User: An isoleucine on one helix of the target, a HEAT repeat protein from Actinomycetes, sits amid hydrophobic side chains of a 93-residue minibinder. How do the two proteins meet around it?

The target, possibly one domain of the full protein: MGAASSAKVLATGSAWRLTGRAAAGRRLVDAVNQGSENEQTIAAIFLVKAGDRAVPLIHEGLTAYEPSPTLVEILGSIGTDTARLELQRVASNGSPDLAQAAQRALRTLDEIDRSQS

The starting binder: SDEELFEVQKEKGKEVVKGVNEDTLPSLPPKAALIMLQYLRRLPPSVSKEEQKKAVKKLYEDMVKLFKENGLDGLIPSLEEKYEAVLAIWFAD

This is the structural model for those sequences.
């Protein structure tokens, strides 16, 4: 039922990993914003695995029409300094739902830093 | 030491599962992959892929146990799908 569309997102993510083409990366971000739960999951894993390389694409996705708070949660899972800067921007400038998600993600990252110090 | 950090991160993984209360548990499956990924990113880089797989498997098994204990067996297939996606994509070369 969702297997064919999930295979397409998997193929897109694999292509982006191999080529770095922006169009493939934008399709992963679109899958997070518009996809089924399973499509969102597959796309999210590729984006988190890519780390800082994904942050500019996520930034673009957050400027789209009706961006998903899942993009903010992905930034939280990336958790690098680059991702934190984008989370801070969203917390200050985003819609209420996005800003709230960004604040939660930043609190979680602060807790992780404290537990590791 | 990396061994001490690894043990701390394993305990933090257990705390994530224990910190999910009954009111939020049915909403966990859509977030399960991201929780597993955040956990994996916190592991020291010296931890082998095989040990990382064991650690995330244990986290997944703890989620399943919590779901069974709370009568949410019907959501376990969704958790399994997320876990399998993490294994297939995160650990791929």
């Amino acid at each position: 039922m969702g297997a064919a569309s999930s295979a397409k997102v998997l193929a897109t993510g694999s292509a982006w990993r191999l080529t770095g083409r922006a169009a493939a990366g934008r399709r992963l971000v679109d899958a997070v914003n518009q996809g089924s739960e399973n499509e969102q999951t597959i796309a999210a894993i590729f984006l988190v695995k890519a780390g800082d390389r994904a942050v500019p694409l996520i930034h673009e996705g957050l400027t789209a029409y009706e961006p998903s708070p899942t993009l903010v949660e992905i930034l939280g899972s990336i958790g690098t300094d680059t991702a934190r800067l984008e989370l801070q921007r969203v917390a200050s400038n985003g819609s209420p739902d996005l800003a709230q998600a960004a604040q939660r993600a930043l609190r979680t990252l602060d807790e992780i830093d404290r537990s590791q110090s | 030491s990396d061994e001490e950090l690894f043990e701390v991160q394993k305990e933090k993984g257990k705390e994530v599962v224990k910190g999910v209360n009954e009111d939020t548990l049915p909403s966990l499956p859509p977030k399960a992959a991201l929780i597993m990924l955040q956990y994996l990113r916190r592991l020291p880089p010296s931890v082998s892929k095989e040990e990382q797989k064991k650690a995330v498997k244990k986290l997944y098994e703890d989620m399943v146990k919590l779901f069974k204990e709370n009568g949410l067996d019907g959501l376990i297939p969704s958790l399994e799908e997320k876990y399998e996606a993490v294994l297939a994509i995160w650990f791929a070369d």

Advisor: All structures and binding outcomes here come from computation, not measurement. That isoleucine is target Ile45, covered by Leu37 from binder helix 2 and by Val86, Ile89 and Trp90 from helix 4. To one side, binder Lys82 forms a salt bridge with target Glu37. Elsewhere, binder Gln38 and Arg42 rest against target Ile112.

User: What does changing binder Leu5 to Ser, in helix 1, do?

Advisor: Predicted binding is about the same. Neither side chain holds a steady contact with the target. Binder Arg41 loses its hydrogen bond to the backbone of target Val48 at no evident cost, and the starting design stays.

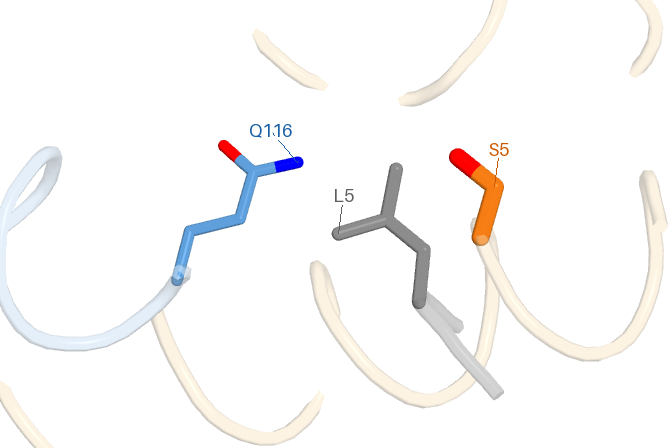
Leu5 to Ser near target Gln116, with the old side chain gray, the new one orange and the target's residues blue. Throughout, dashed lines are the polar contacts of just the one model drawn; the text goes by what most predictions agree on, which may be fewer bonds.

User: What about Arg42 to Lys in helix 2, together with Trp90 to Phe in helix 4?

Advisor: This variant is predicted to bind better and becomes the best design so far. Lys42 still touches target Ile112, and Phe90 still covers target Ile45, Val48 and Lys49, though without the backbone hydrogen bond to Lys49. Binder Arg41 trades contacts at target Val48 and Ile78 for Gly79 and Gln116. That rearrangement may help, but neither substitution can be credited alone.

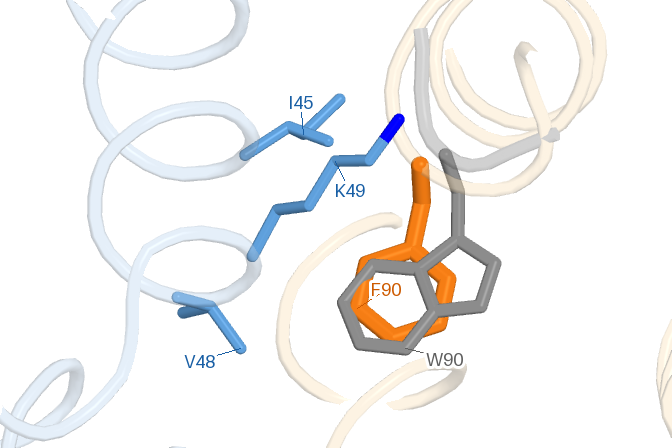
Trp90 to Phe, with target Ile45, Val48 and Lys49.

User: And Glu81 to Lys, in helix 4?

Advisor: Predicted affinity hardly moves, so Glu81 stays. The glutamate hydrogen-bonds to target Asn38, whereas the lysine only grazes it, which suggests that this bond contributes little.

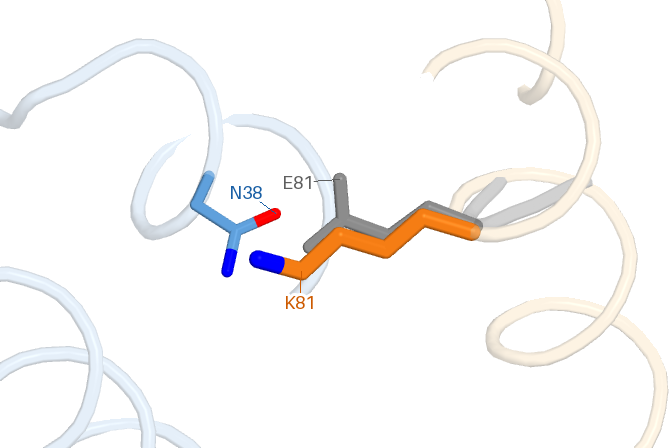
Glu81 to Lys beside target Asn38.

User: How does Ile89 to Arg, in helix 4, fare?

Advisor: Predicted binding is far weaker, and Ile89 is kept. The isoleucine nestles among target Leu10, Ile42, Ile45 and Phe46, while the arginine variant cannot be placed reliably on the target. Burying a charge in that hydrophobic patch is probably too costly.

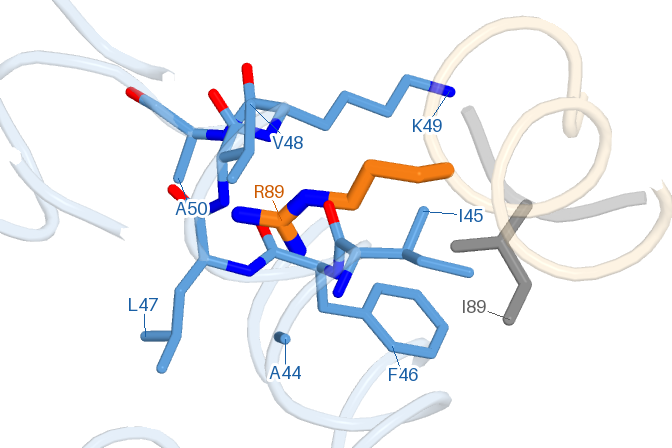
Ile89 to Arg, laid onto the earlier design's pose, with target Ile45, Phe46 and Lys49.

User: What happens with Ala33 to Met, in helix 2?

Advisor: Predicted affinity increases, making this the best design so far. Alanine touches only target Ile45; the longer methionine also reaches Thr41, plausibly filling spare room. Some helix 2 contacts with target Ile74 and Gly79 go, but the binder's N-terminal end engages: Ser1 and Glu4 meet target Ser115, and Leu5 meets Ile112. The gain may therefore not be purely local.

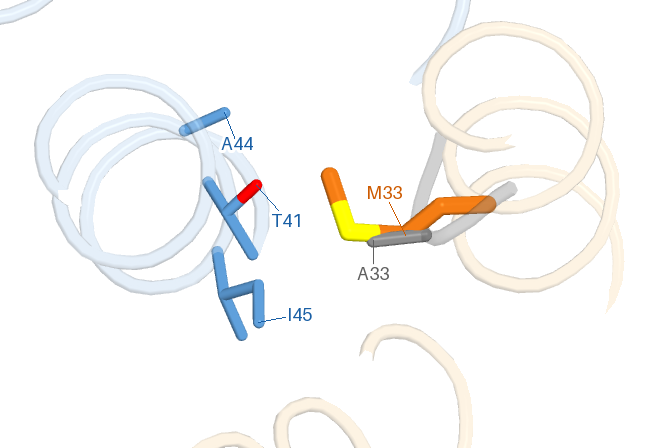
Ala33 to Met, with target Thr41, Ala44 and Ile45.

User: What does Phe90 to Glu do?

Advisor: It is computed to be strongly unfavorable, so Phe90 remains. In the best design so far, the ring lies against target Lys49, with a backbone hydrogen bond to the same residue. Glutamate might seem a natural partner for lysine, yet it makes no lasting contact. The binder shifts and loses its new N-terminal contacts, suggesting that the ring helps hold the pose.

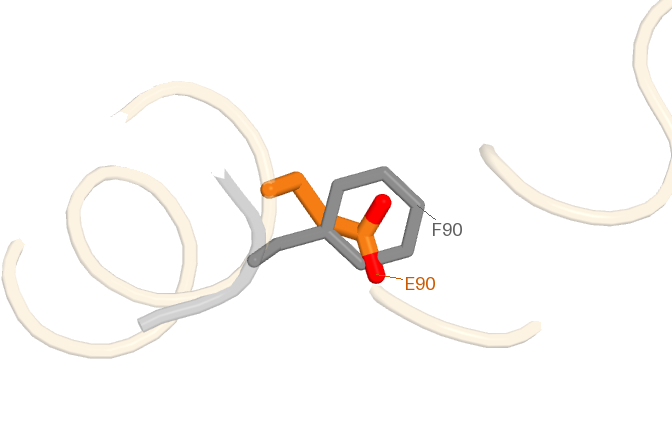
Phe90 to Glu, with the old binder laid onto the new pose and no target residue close enough to draw.

User: And Met33 to Lys combined with Phe90 to Leu?

Advisor: The pair is predicted to bind far worse and is dropped. No dependable bound arrangement emerges. A charge replaces the methionine against target Thr41 and Ile45, and the ring against Lys49 disappears; either change or both could be responsible.

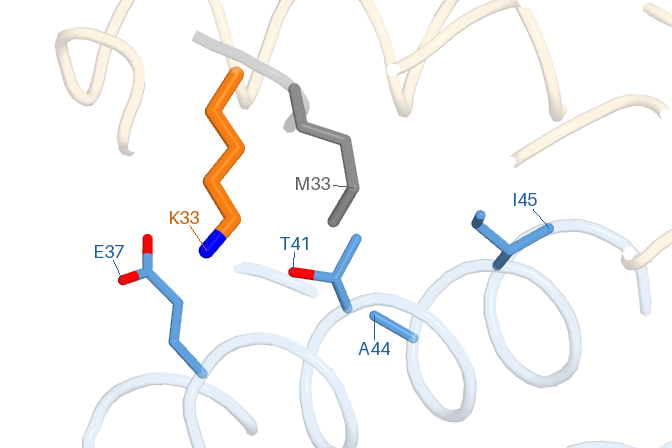
Met33 to Lys, with target Glu37, Thr41, Ala44 and Ile45.

User: How about Leu5 to Gln?

Advisor: Predicted binding is essentially unchanged, and Leu5 stays. Glutamine leans on target Ile112 as leucine does. A salt bridge appears between binder Lys42 and target Asp113 without any clear benefit.

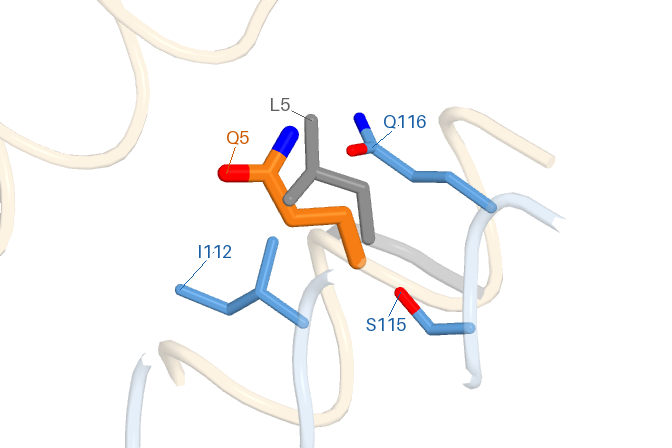
Leu5 to Gln, with target Ile112, Ser115 and Gln116.

User: What comes of Lys82 to Met in helix 4, with Asp93 to Ser at the C terminus?

Advisor: Predicted affinity decreases sharply, and neither is kept. Lys82 pairs with target Glu37 and lies along Thr41, while Asp93 has a backbone hydrogen bond to target Arg17. The variant has no trustworthy pose. Losing the salt bridge is a plausible cause, but the two substitutions are not separated.

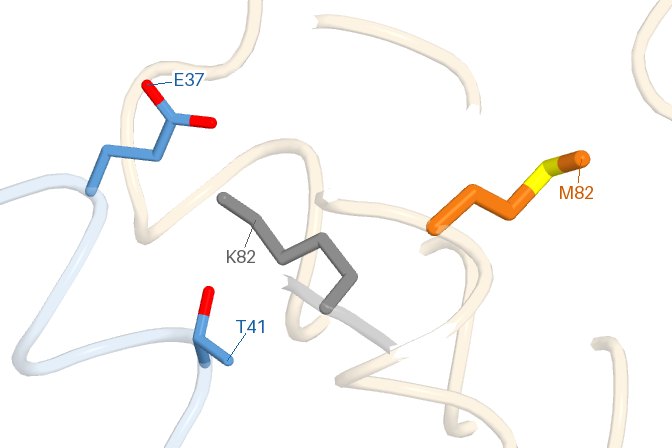
Lys82 to Met, laid onto the earlier design's pose, with target Glu37 and Thr41.

User: What about Ile89 to Tyr?

Advisor: It is predicted to bind about equally well, so Ile89 stays. Tyrosine retains target Leu10, Ile42 and Ile45, while giving up Phe46 and the backbone hydrogen bond to Lys49. Binder Val86 also leaves Ile45. Set beside the arginine result, this suggests that the patch needs a largely nonpolar side chain more than an exact shape.

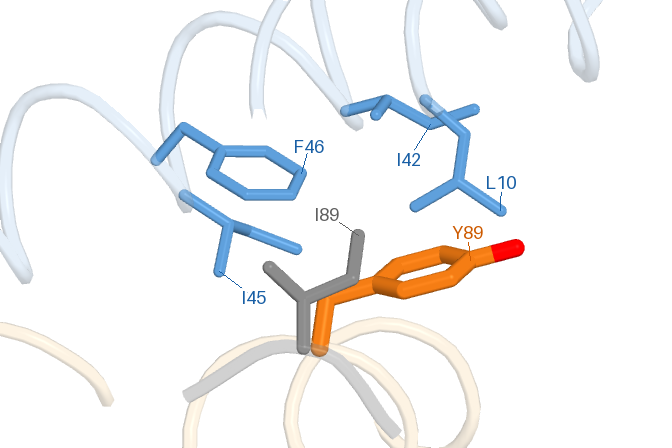
Ile89 to Tyr among target Leu10, Ile42, Ile45 and Phe46.

User: And Gln9 to Gly, in helix 1?

Advisor: The substitution is computed to be roughly neutral and is not adopted. Glutamine only brushes target Ile112 and glycine has no stable contact, so there seems to be little to lose.

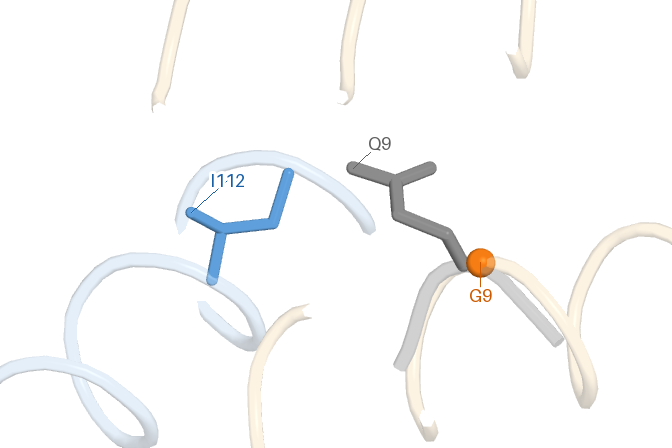
Gln9 to Gly near target Ile112.

User: How do Glu81 to Phe and Phe90 to Tyr do together?

Advisor: Predicted binding is much weaker, and both are discarded. Phe81 spreads over target Asn38, Thr41 and Ile42, where glutamate scarcely reaches Asn38. Tyr90 keeps target Lys49 and adds Ile45. These richer local contacts do not explain the result. Binder Ser1, Glu4 and Leu5 lose their hold on target Ser115 and Ile112, which may matter, but neither substitution can be singled out.

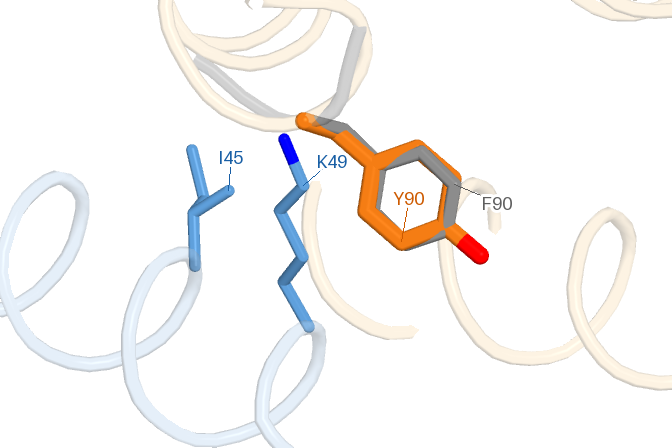
Phe90 to Tyr, with target Ile45 and Lys49.

User: What does Gln9 to Leu do?

Advisor: It is computed to be favorable and gives the new best design so far. Leucine settles against target Ile112, which glutamine only skims, and neighboring binder Val8 gains contact with target Glu111. A branched hydrocarbon that favors helices is probably a better match for that isoleucine than a polar amide or glycine.

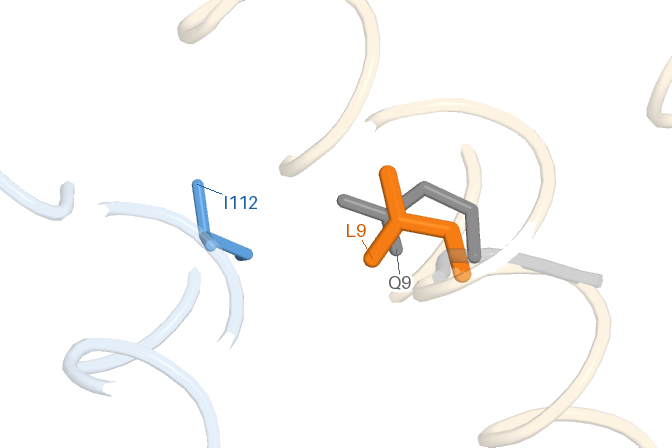
Gln9 to Leu near target Ile112.

User: And Glu4 to Ala, in helix 1?

Advisor: Predicted affinity holds about level, and Glu4 is retained. Both residues touch target Ser115, so that contact apparently needs neither length nor charge.

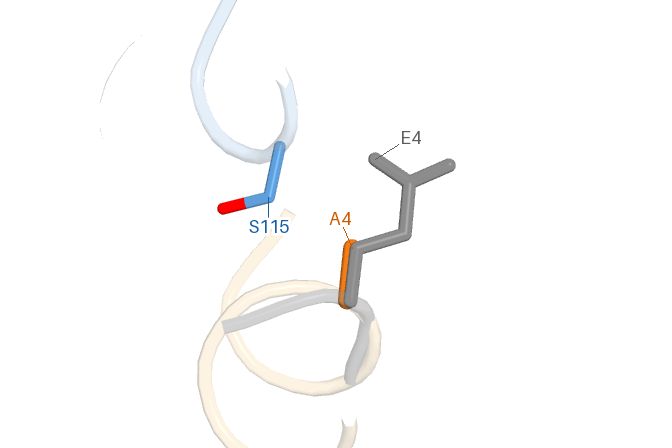
Glu4 to Ala beside target Ser115.

User: What about Lys42 to Leu?

Advisor: There is little change in predicted binding, so Lys42 stays. Leucine still sits against target Gly79 and Ile112 but lacks the hydrogen bonds to Gly79 and Gln116. Binder Val8 moves onto Ile112 as Leu9 and Gln38 come off it, suggesting that this surface can be covered in several ways.

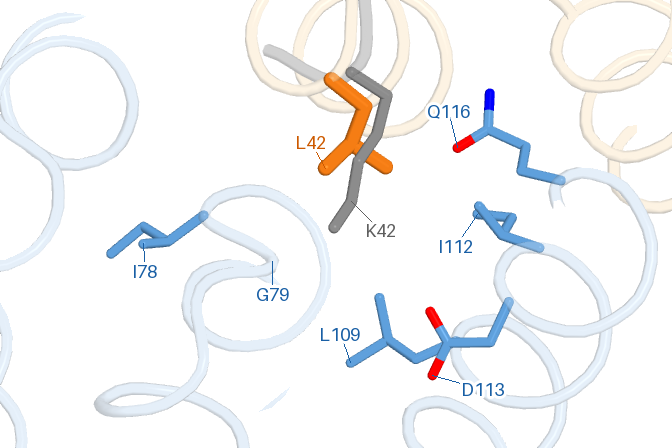
Lys42 to Leu, with target Gly79, Ile112, Asp113 and Gln116.

User: How does Leu5 to Val fare?

Advisor: This variant is predicted to bind much the same and is not carried forward. Valine keeps target Ile112 and adds Gln116, while binder Val8 and Pro30 pick up target Ile112 and Glu37, respectively. The added contacts bring no evident gain.

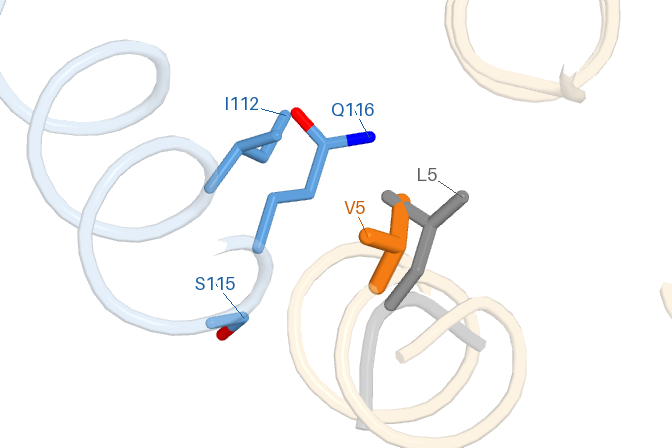
Leu5 to Val, with target Ile112, Ser115 and Gln116.

User: And Phe91 to Glu, in helix 4?

Advisor: The computed effect is about neutral, leaving Phe91 in place. Its ring hardly reaches target Lys49, and glutamate makes no persistent contact, although binder Asp93 gains a salt bridge with target Arg17. Unlike position 90, this one appears to lie outside the working interface.

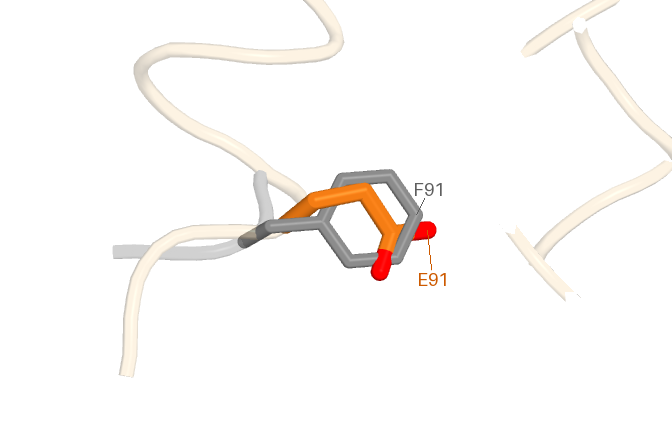
Phe91 to Glu, with no target residue close enough to draw.

User: What happens with Leu34 to His, in helix 2?

Advisor: Predicted affinity is similar, and Leu34 stays. Histidine preserves the contact with target Glu73 and the backbone hydrogen bond to Ser77, adding contact with Ile74 and a further bond to Ser77. Binder Arg41 stops packing against target Ile78, and Asp93 exchanges its backbone bond to target Arg17 for a salt bridge. The new polar bonds may only repay the cost of displacing water.

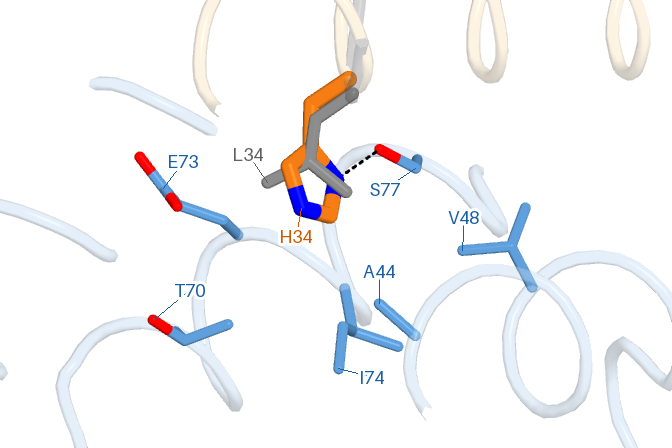
Leu34 to His, with target Glu73, Ile74 and Ser77.

User: What about Lys12 to Met in helix 1, with Ala92 to Arg in the C-terminal loop?

Advisor: Predicted binding stays about where it is, and neither is adopted. Met12 keeps target Thr108 but loses the salt bridge to Glu111, and binder Leu9 slips off target Ile112. Arg92 makes the same backbone hydrogen bond to target Lys49 as alanine, and its long side chain adds no contact.

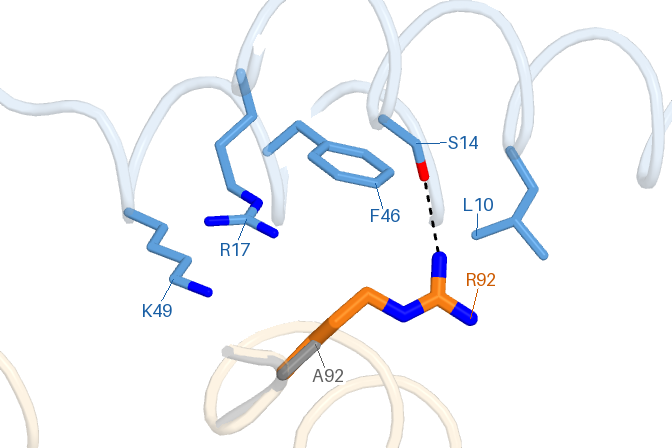
Ala92 to Arg, with target Leu10, Arg17, Phe46 and Lys49.

User: Which design is best overall, and what does this target want from a binder?

Advisor: The best carries Gln9 to Leu, Ala33 to Met, Arg42 to Lys and Trp90 to Phe. It is predicted to bind far better than the start, with a confidently modelled interface.

Its sequence: SDEELFEVLKEKGKEVVKGVNEDTLPSLPPKAMLIMLQYLRKLPPSVSKEEQKKAVKKLYEDMVKLFKENGLDGLIPSLEEKYEAVLAIFFAD

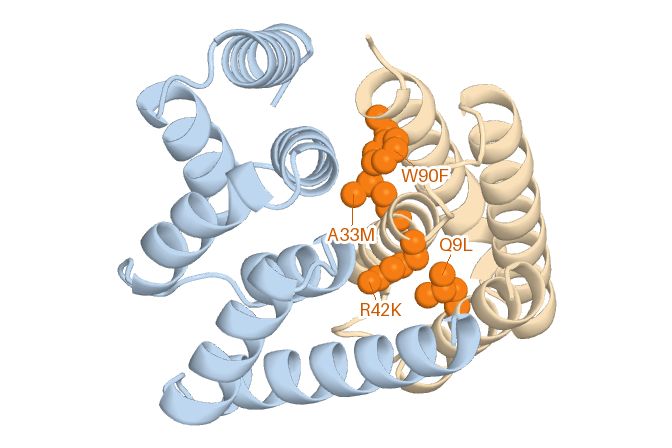
The whole final complex, with the target pale blue, the binder pale orange and side chains that differ from the start as orange spheres.

The predictions favor a hydrophobic center around target Ile45, with methionine at binder position 33, Leu37 and Val86 alongside, and a bulky, largely nonpolar residue at 89, where isoleucine and tyrosine both serve. They favor phenylalanine at 90 against target Lys49, and leucine at 9 facing target Ile112, although some variants lose that leucine's contact without penalty.

Around this center, the modelled interface pairs binder Lys82 with target Glu37 and binder Lys31 with target Glu73, while binder Gln38 and Arg41 hydrogen-bond to the target's backbone. None of these is changed on its own, so their individual worth is uncertain. Binder positions 4, 5, 34, 42 and 91 tolerate the single substitutions tried.

The predictions argue against arginine at 89 and glutamate at 90, and so probably against charge at either position. They also disfavor Lys33 with Leu90, Met82 with Ser93, and Phe81 with Tyr90. What they favor is nonpolar packing on the target's hydrophobic patches, with the surrounding polar anchors left in place.